The target is a cold-shock protein from the Terrabacteria group, part of a family known for binding single-stranded nucleic acids. The site is a sheet of strands with exposed aromatic rings, bordered by loops carrying lysines and aspartates.

Target sequence: MAIGTVKWFNAEKGYGFIAVDGAGDDVFVHYSAIETSGFRSLDEGQKVEFDVSQSPKGQQAEHVKPLS

Starting nanobody: DVQLVESGGGLVQAGGSLRLSCAASGFTVSSSDMYWGRQAPGKGREWVSFIDGGSGDTAYASSVKGRFTISRDNAKNTLYLQMNNLKPEDTALYYCAKLTVLDSGGLFVSWGQGTQVTVSS

Computed backbone of the complex, before any changes:
Amino acid sequence: MAIGTVKWFNAEKGYGFIAVDGAGDDVFVHYSAIETSGFRSLDEGQKVEFDVSQSPKGQQAEHVKPLS
Amino acid sequence: DVQLVESGGGLVQAGGSLRLSCAASGFTVSSSDMYWGRQAPGKGREWVSFIDGGSGDTAYASSVKGRFTISRDNAKNTLYLQMNNLKPEDTALYYCAKLTVLDSGGLFVSWGQGTQVTVSS
């Protein structure tokens, strides 16, 4: 489990980048990984809690929860 | 068949400018979602700038906004990063990348080997 800040998210494309608190690579986030009751989108500067999945194609965020 | 070749890096004094080029083959730059990233020594990879393949809209990391400009030349199938007012903290290996969103919702990233930018004080 990690905490980060959304650097950028494009709602039409359905993906963006999260800056992970502390050290580490910026992490991709796809809208399908966002856990909300409404439209799956994020705002620049939004704090999020998430898991990082590893794949041969790179790291991306899973179980992304906006923090208020 | 997707290939990305970065060039234009080098040694520059603080306050200076460089333009990086990313020559693409195997796909069309003007219709592809693309970004520039960088990795400073001992640090994680940082997303720097993005361009939307459809609309051409751009986005920038706050650390470079106002100083860097992403652009493309459709005739040359080339992506550019214009870097102005360079600072020592901009020293990094810069790479361009092509994003593909898979049907599964995963992201597939193709990137080049990078071009070194070194900013001296």
């Amino acid at each position: 489990m990690a905490i980060g800040t959304v650097k950028w998210f494009n709602a039409e494309k359905g993906y963006g980048f999260i800056a992970v608190d502390g050290a580490g690579d910026d992490v991709f986030v796809h809208y399908s990984a966002i856990e909300t009751s409404g439209f799956r989108s994020l705002d620049e500067g939004q704090k999020v809690e998430f898991d990082v999945s590893q794949s041969p194609k790179g790291q991306q965020a899973e179980h992304v929860k906006p923090l208020s | 068949d997707v290939q990305l070749v970065e060039s234009g890096g080098g040694l520059v004094q603080a306050g200076g400018s460089l333009r990086l080029s990313c020559a693409a083959s195997g796909f069309t730059v003007s219709s592809s979602d693309m970004y520039w990233g960088r990795q400073a020594p001992g640090k994680g990879r940082e997303w720097v700038s993005f361009i939307d393949g459809g609309s051409g809209d751009t986005a920038y990391a706050s650390s470079v906004k106002g100083r860097f400009t992403i652009s493309r030349d459709n005739a040359k199938n080339t992506l550019y990063l214009q870097m102005n007012n360079l600072k020592p903290e901009d020293t990094a290996l810069y790479y361009c990348a092509k994003l593909t969103v898979l049907d599964s919702g995963g992201l597939f990233v193709s990137w080049g080997q990078g071009t070194q930018v070194t900013v001296s004080s």

Numbering is sequential along each chain, not an antibody scheme. All structures and binding outcomes here are computed predictions, not measurements.

## Round 1: position 50

Swapping phenylalanine 50 to methionine looks binding-neutral in the prediction. Either side chain at this CDR2 position rests against target Trp8 and Tyr15, so a flexible hydrophobe apparently substitutes for the ring. Phe50 stays.

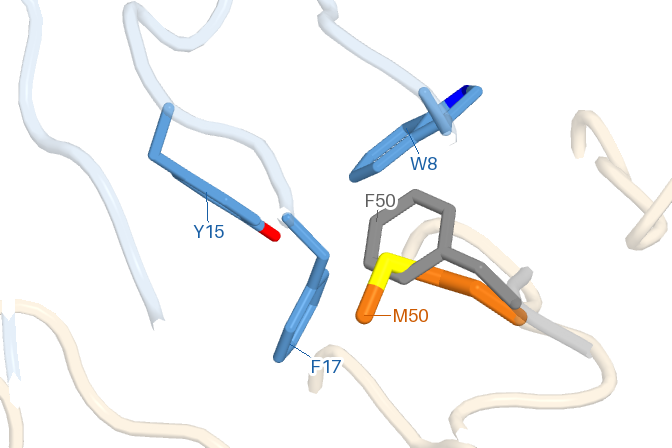
Phenylalanine 50 (old, gray) to methionine (new, orange), with target Trp8, Tyr15 and Phe17 in blue. Dashes in these pictures mark polar contacts in a single prediction; the discussion ignores those that don't recur across predictions.

## Round 2: positions 33, 99 and 107

Changing aspartate 33 to methionine and leucines 99 and 107 to phenylalanine lowers predicted affinity. In CDR1, Asp33 normally salt-bridges target Lys13 and hydrogen-bonds to Tyr15, while both CDR3 leucines cover target Tyr15 and Phe28. The variant cannot be placed reliably, and no single swap can be blamed. All three are dropped.

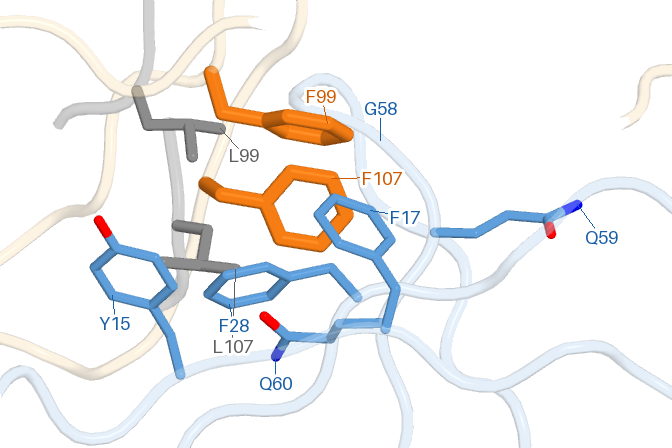
Leucines 99 and 107 to phenylalanine, near target Tyr15, Phe28 and Gln60.

## Round 3: position 102

With leucine 102 changed to isoleucine, the nanobody is predicted to bind as strongly as before. Neither side chain at this CDR3 position keeps hold of the target, which probably explains the tie. Leu102 stays.

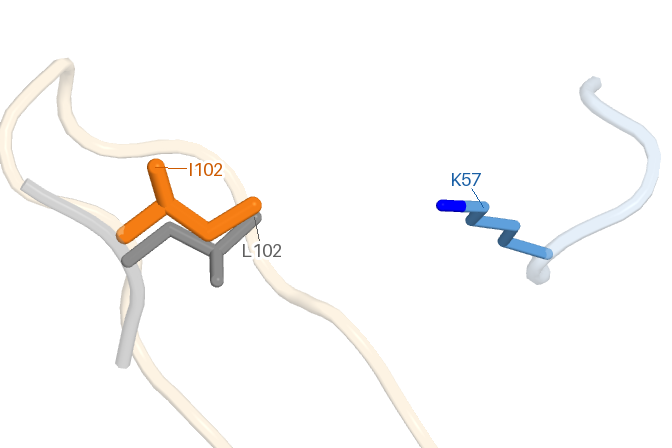
Leucine 102 to isoleucine, with target Lys57.

## Round 4: position 50

Against the best design so far, phenylalanine 50 to leucine ties on predicted affinity. Leucine retains the contacts with target Trp8 and Tyr15 and also reaches Phe17, without evident benefit. The swap is not kept.

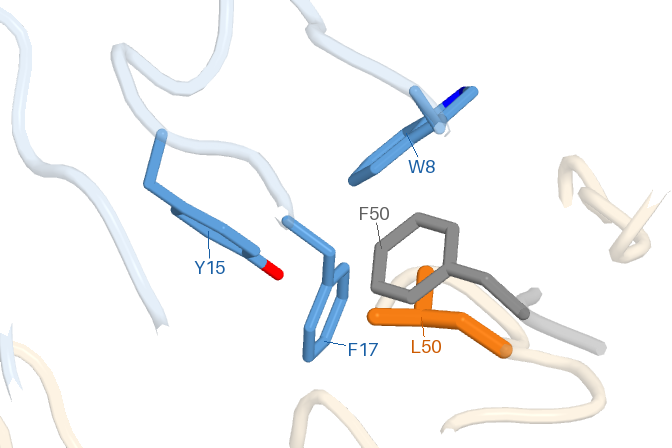
Phenylalanine 50 to leucine, with target Trp8, Tyr15 and Phe17.

## Round 5: position 31

The serine 31 to lysine form is modelled on a par with the starting design. This CDR1 residue has no lasting target contact either way, so the added charge seems to find no partner. Ser31 stays.

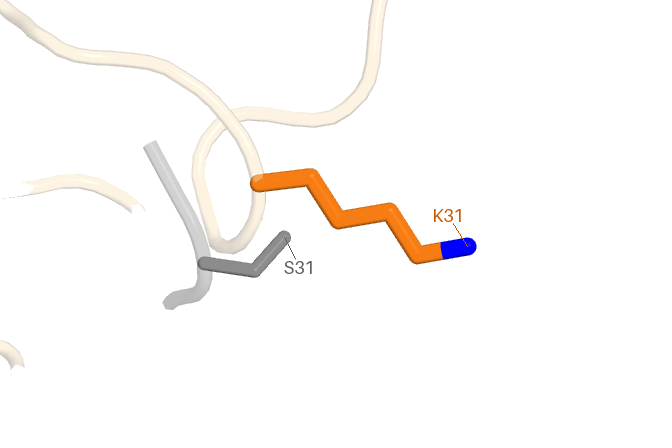
Serine 31 to lysine, with no target residue close enough to draw.

## Round 6: position 107

Swapping leucine 107 to arginine seems to help predicted binding. Arginine keeps leucine's contact with target Phe28 and its backbone hydrogen bond to Gln60. It leaves target Tyr15, lies against Gly58 and adds a hydrogen bond to the Gln59 backbone. Its long stem and polar tip plausibly suit a spot where a ring adjoins exposed backbone. Elsewhere, binder Phe50 gains contact with target Lys13, and binder Asp33 loses its packing against target Tyr15. Arg107 carries forward.

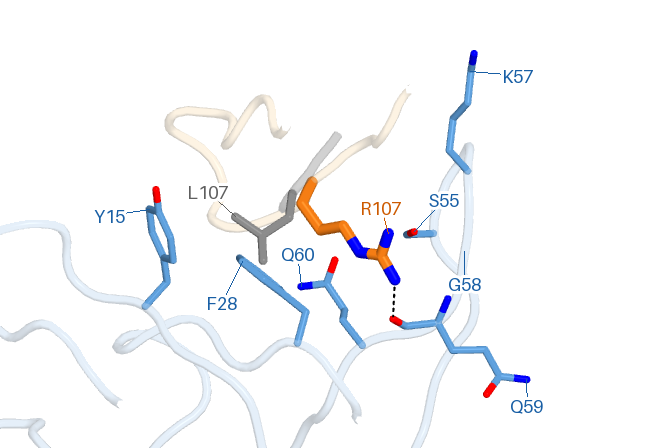
Leucine 107 to arginine, with target Tyr15, Phe28, Gly58, Gln59 and Gln60.

## Round 7: position 50

Phenylalanine 50 to tyrosine brings a decline in computed affinity. The ring still meets target Trp8 and Tyr15 and gains a hydrogen bond to the latter, but both it and binder Asp52 stop packing against target Lys13. That loss may outweigh the new polar contacts here and elsewhere. Phe50 stays.

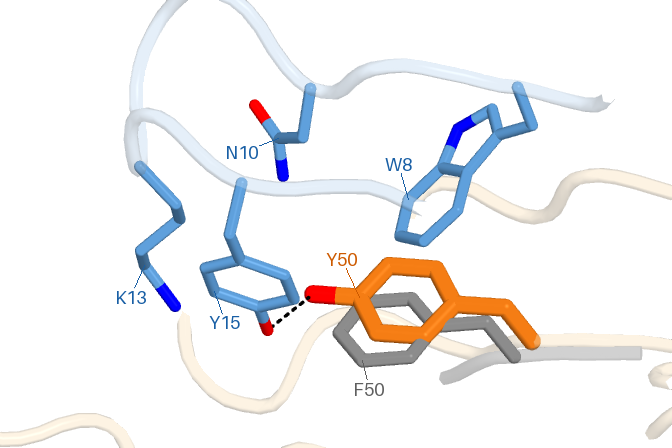
Phenylalanine 50 to tyrosine, with target Trp8, Asn10, Lys13 and Tyr15.

## Round 8: position 109

With valine 109 changed to tryptophan, the nanobody is predicted to bind far less strongly. This CDR3 valine only grazes target Lys57, and the variant has no dependable docking position. A large ring may crowd the interface or distort the loop. The swap is dropped.

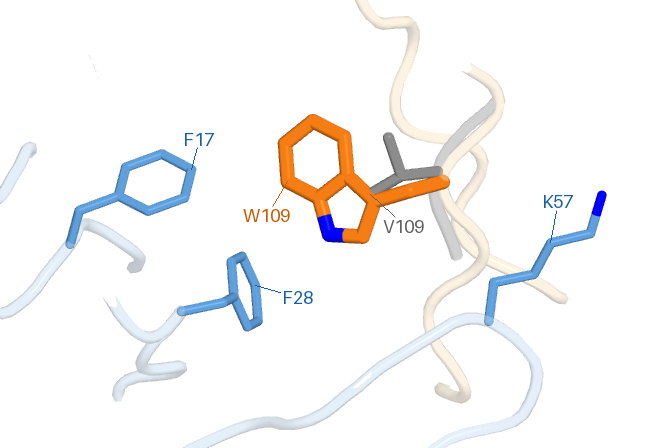
Valine 109 to tryptophan, laid onto the earlier design's pose, with target Phe17, Phe28 and Lys57.

## Round 9: position 108

Against the best design so far, phenylalanine 108 to tyrosine loses on predicted affinity. Both rings lean on target Lys57 from CDR3, and binder Lys65 even gains a salt bridge to target Glu44. The contacts don't explain the loss. The swap is set aside.

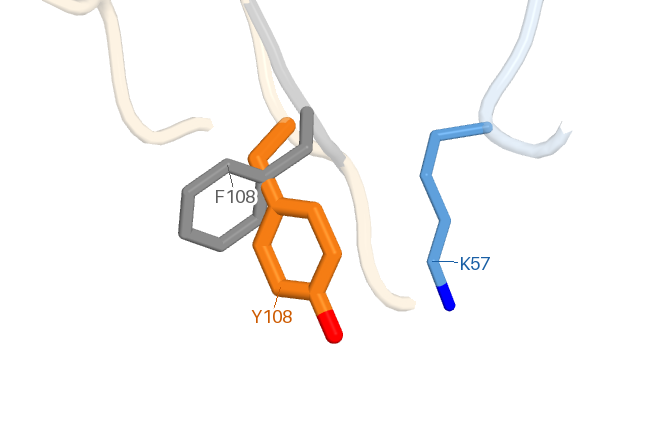
Phenylalanine 108 to tyrosine, with target Lys57.

## Round 10: position 99

The leucine 99 to histidine form performs worse in the prediction. Leucine sits against target Tyr15 and Phe28, whereas histidine only brushes Phe28, suggesting that a polar ring fits this hydrophobic patch poorly. The salt bridge from binder Arg45 to target Asp25 also disappears. Leu99 stays.

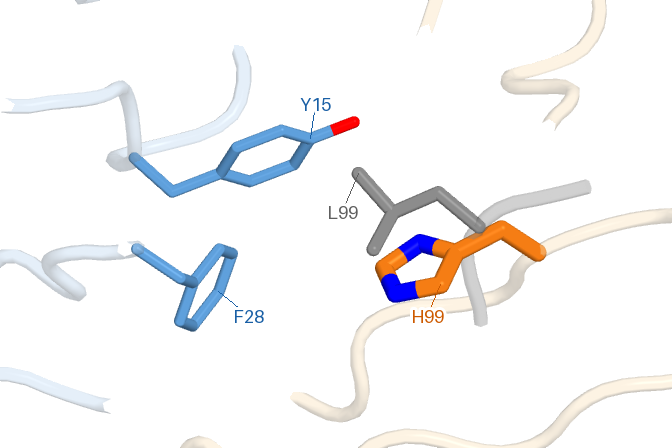
Leucine 99 to histidine, with target Tyr15 and Phe28.

## Round 11: position 33

Swapping aspartate 33 to glycine seems to hurt predicted binding badly, and no reliable complex emerges. Glycine cannot supply the salt bridge to target Lys13 or the side-chain hydrogen bond to Tyr15, and it may also loosen CDR1. Asp33 stays.

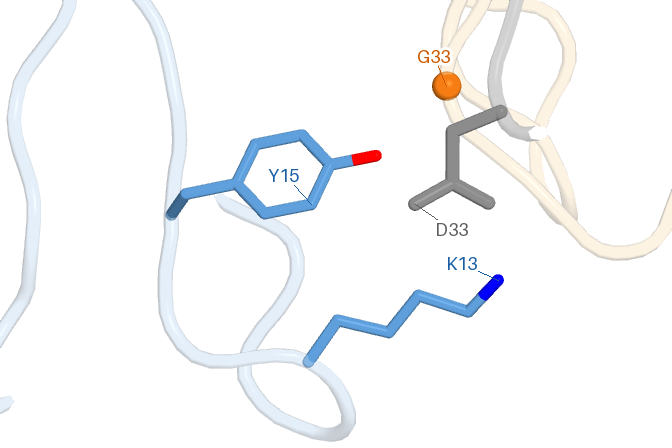
Aspartate 33 to glycine, with target Lys13 and Tyr15.

## Round 12: positions 106, 108 and 109

Together, glycine 106 to alanine, phenylalanine 108 to tyrosine and valine 109 to aspartate improve predicted affinity. The contacts don't show why: position 106 still skims target Gln60, 108 rests on target Lys57, and 109 grazes that lysine. Binder Phe50 even loses contact with target Lys13.

Alanine might stiffen CDR3, and aspartate might complement the lysine's charge, but neither is tested alone, and Tyr108 alone fares worse. All three carry forward as a set.

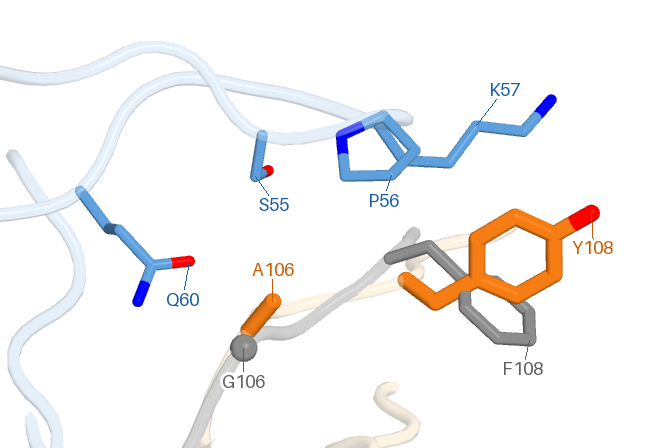
Phenylalanine 108 to tyrosine and glycine 106 to alanine, with target Pro56, Lys57 and Gln60.

## Round 13: position 107

With arginine 107 changed back to leucine, binding is predicted to be far weaker. Leucine touches target Phe28 and His30, but the Gly58 contact and the hydrogen bonds to Gln59 and Gln60 go. The nanobody shifts, and its Arg45 loses packing and a hydrogen bond with target Asp25. Arg107 may help set the whole orientation, and it stays.

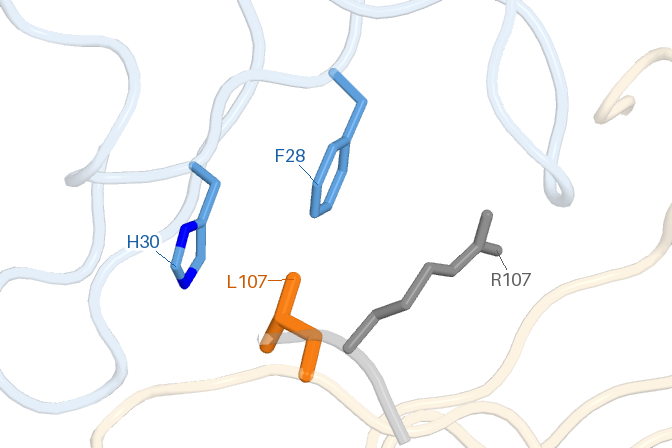
Arginine 107 to leucine, with the old binder laid onto the new pose beside target Phe28 and His30.

## Round 14: position 50

Against the best design so far, phenylalanine 50 to tryptophan wins on predicted affinity. The larger ring keeps target Trp8 and Tyr15, reaches Lys13 and hydrogen-bonds to Tyr15. Tyrosine makes that bond without the lysine contact, so having both may be the advantage. Trp50 carries forward.

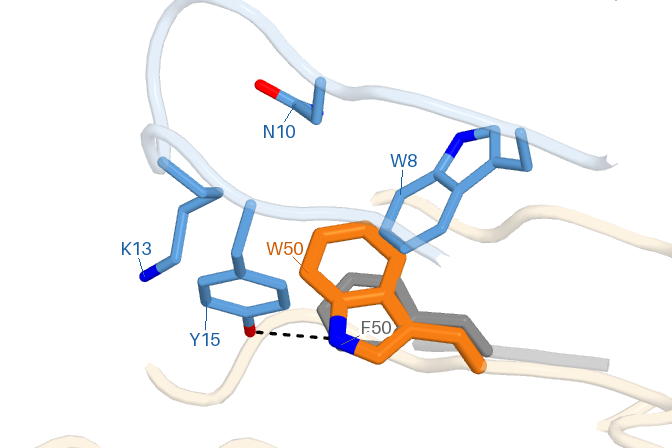
Phenylalanine 50 to tryptophan, with target Trp8, Asn10, Lys13 and Tyr15.

## Round 15: position 108

The tyrosine 108 to glutamate form is modelled on a par with the best design so far. Glutamate still lies against target Lys57, and binder Asp109 gains a backbone hydrogen bond to that lysine. A ring seems dispensable here, but Tyr108 stays.

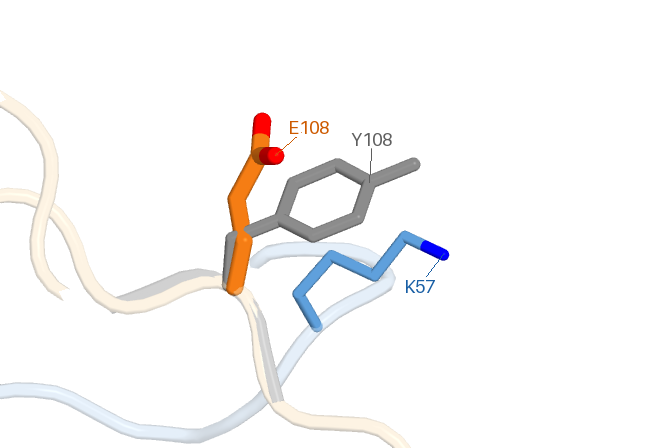
Tyrosine 108 to glutamate, with target Lys57.

## Round 16: positions 99, 107 and 109

Swapping leucine 99 to isoleucine, arginine 107 to lysine and aspartate 109 to isoleucine seems to hurt predicted binding. Ile99 keeps target Phe28 but loses Tyr15. Lys107 bonds to the backbone of target Lys57 and Gln59 but gives up Gly58 and Gln60. Ile109 and binder Trp111 both lose touch with target Lys57. Any of these could contribute, and no swap is kept.

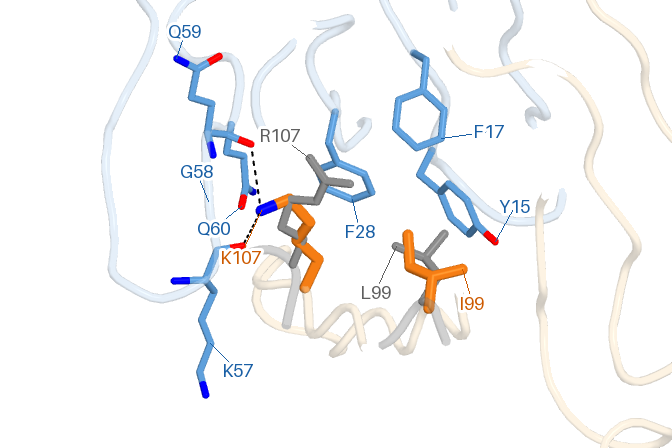
Arginine 107 to lysine and leucine 99 to isoleucine, with target Tyr15, Phe28 and Lys57 through Gln60.

## Round 17: position 50

Tryptophan 50 to lysine brings a steep decline in computed affinity. Lysine keeps only target Trp8, losing Lys13 and Tyr15, and binder Asp52 loses its salt bridge to target Lys13. Reduced coverage and a positive charge near that lysine are plausible causes. Trp50 stays.

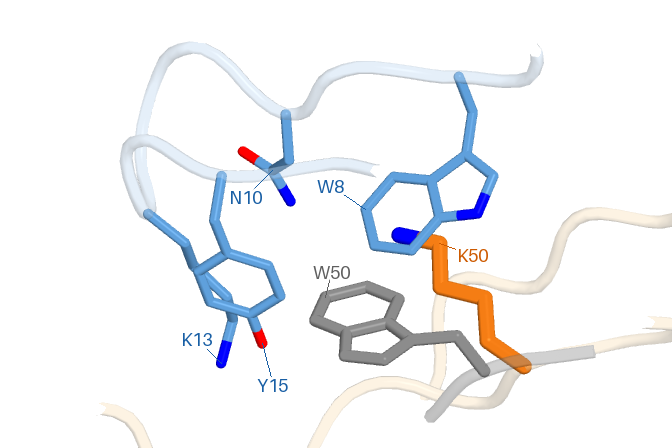
Tryptophan 50 to lysine, with target Trp8, Asn10, Lys13 and Tyr15.

## Round 18: position 107

With arginine 107 changed to isoleucine, the nanobody is expected to bind less strongly. Isoleucine touches target Tyr15, Phe28, His30 and Gln60 and keeps the backbone bond to Gln60, but loses Gly58 and the Gln59 hydrogen bond. Extra packing apparently cannot replace arginine's reach into that loop. Arg107 stays.

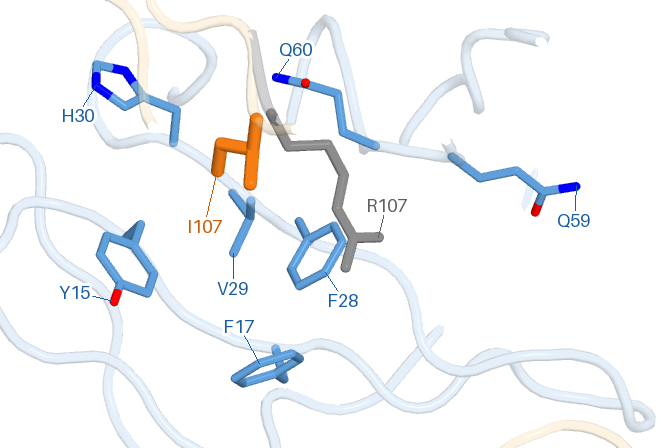
Arginine 107 to isoleucine, with target Tyr15, Phe28, His30, Gln59 and Gln60.

## What the predictions favor

The overall best is the round 14 design, carrying Trp50, Ala106, Arg107, Tyr108 and Asp109. It is predicted to bind far better than the start, with moderate confidence in the modelled interface.

Final sequence: DVQLVESGGGLVQAGGSLRLSCAASGFTVSSSDMYWGRQAPGKGREWVSWIDGGSGDTAYASSVKGRFTISRDNAKNTLYLQMNNLKPEDTALYYCAKLTVLDSGARYDSWGQGTQVTVSS

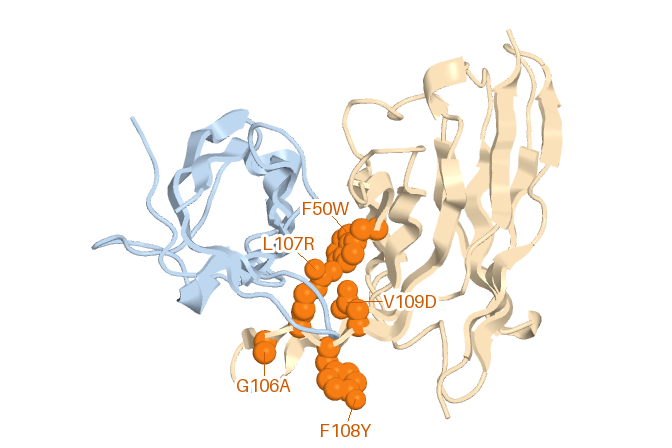
The final complex, with the target pale blue, the binder pale orange and side chains that differ from the start as orange spheres.

The predictions favor covering the target's aromatic face while making polar contacts around its rim. On the binder, that means tryptophan at 50 against target Trp8, Lys13 and Tyr15, and leucine at 99 across target Tyr15 and Phe28. It also means aspartate at 33 for target Lys13 and Tyr15, and arginine at 107 spanning target Phe28 and the Gln59 backbone. The binder's framework residues Arg45, Glu46 and Trp47 engage target Lys7, Trp8, Phe17, Asp25 and Asp26, though no swap tests them.

Binder Ala106, Tyr108 and Asp109 are favored as a group, with glutamate an equal option at 108. The predictions argue against glycine at 33, lysine or tyrosine at 50, histidine at 99, leucine or isoleucine at 107, and the bulk of tryptophan at 109.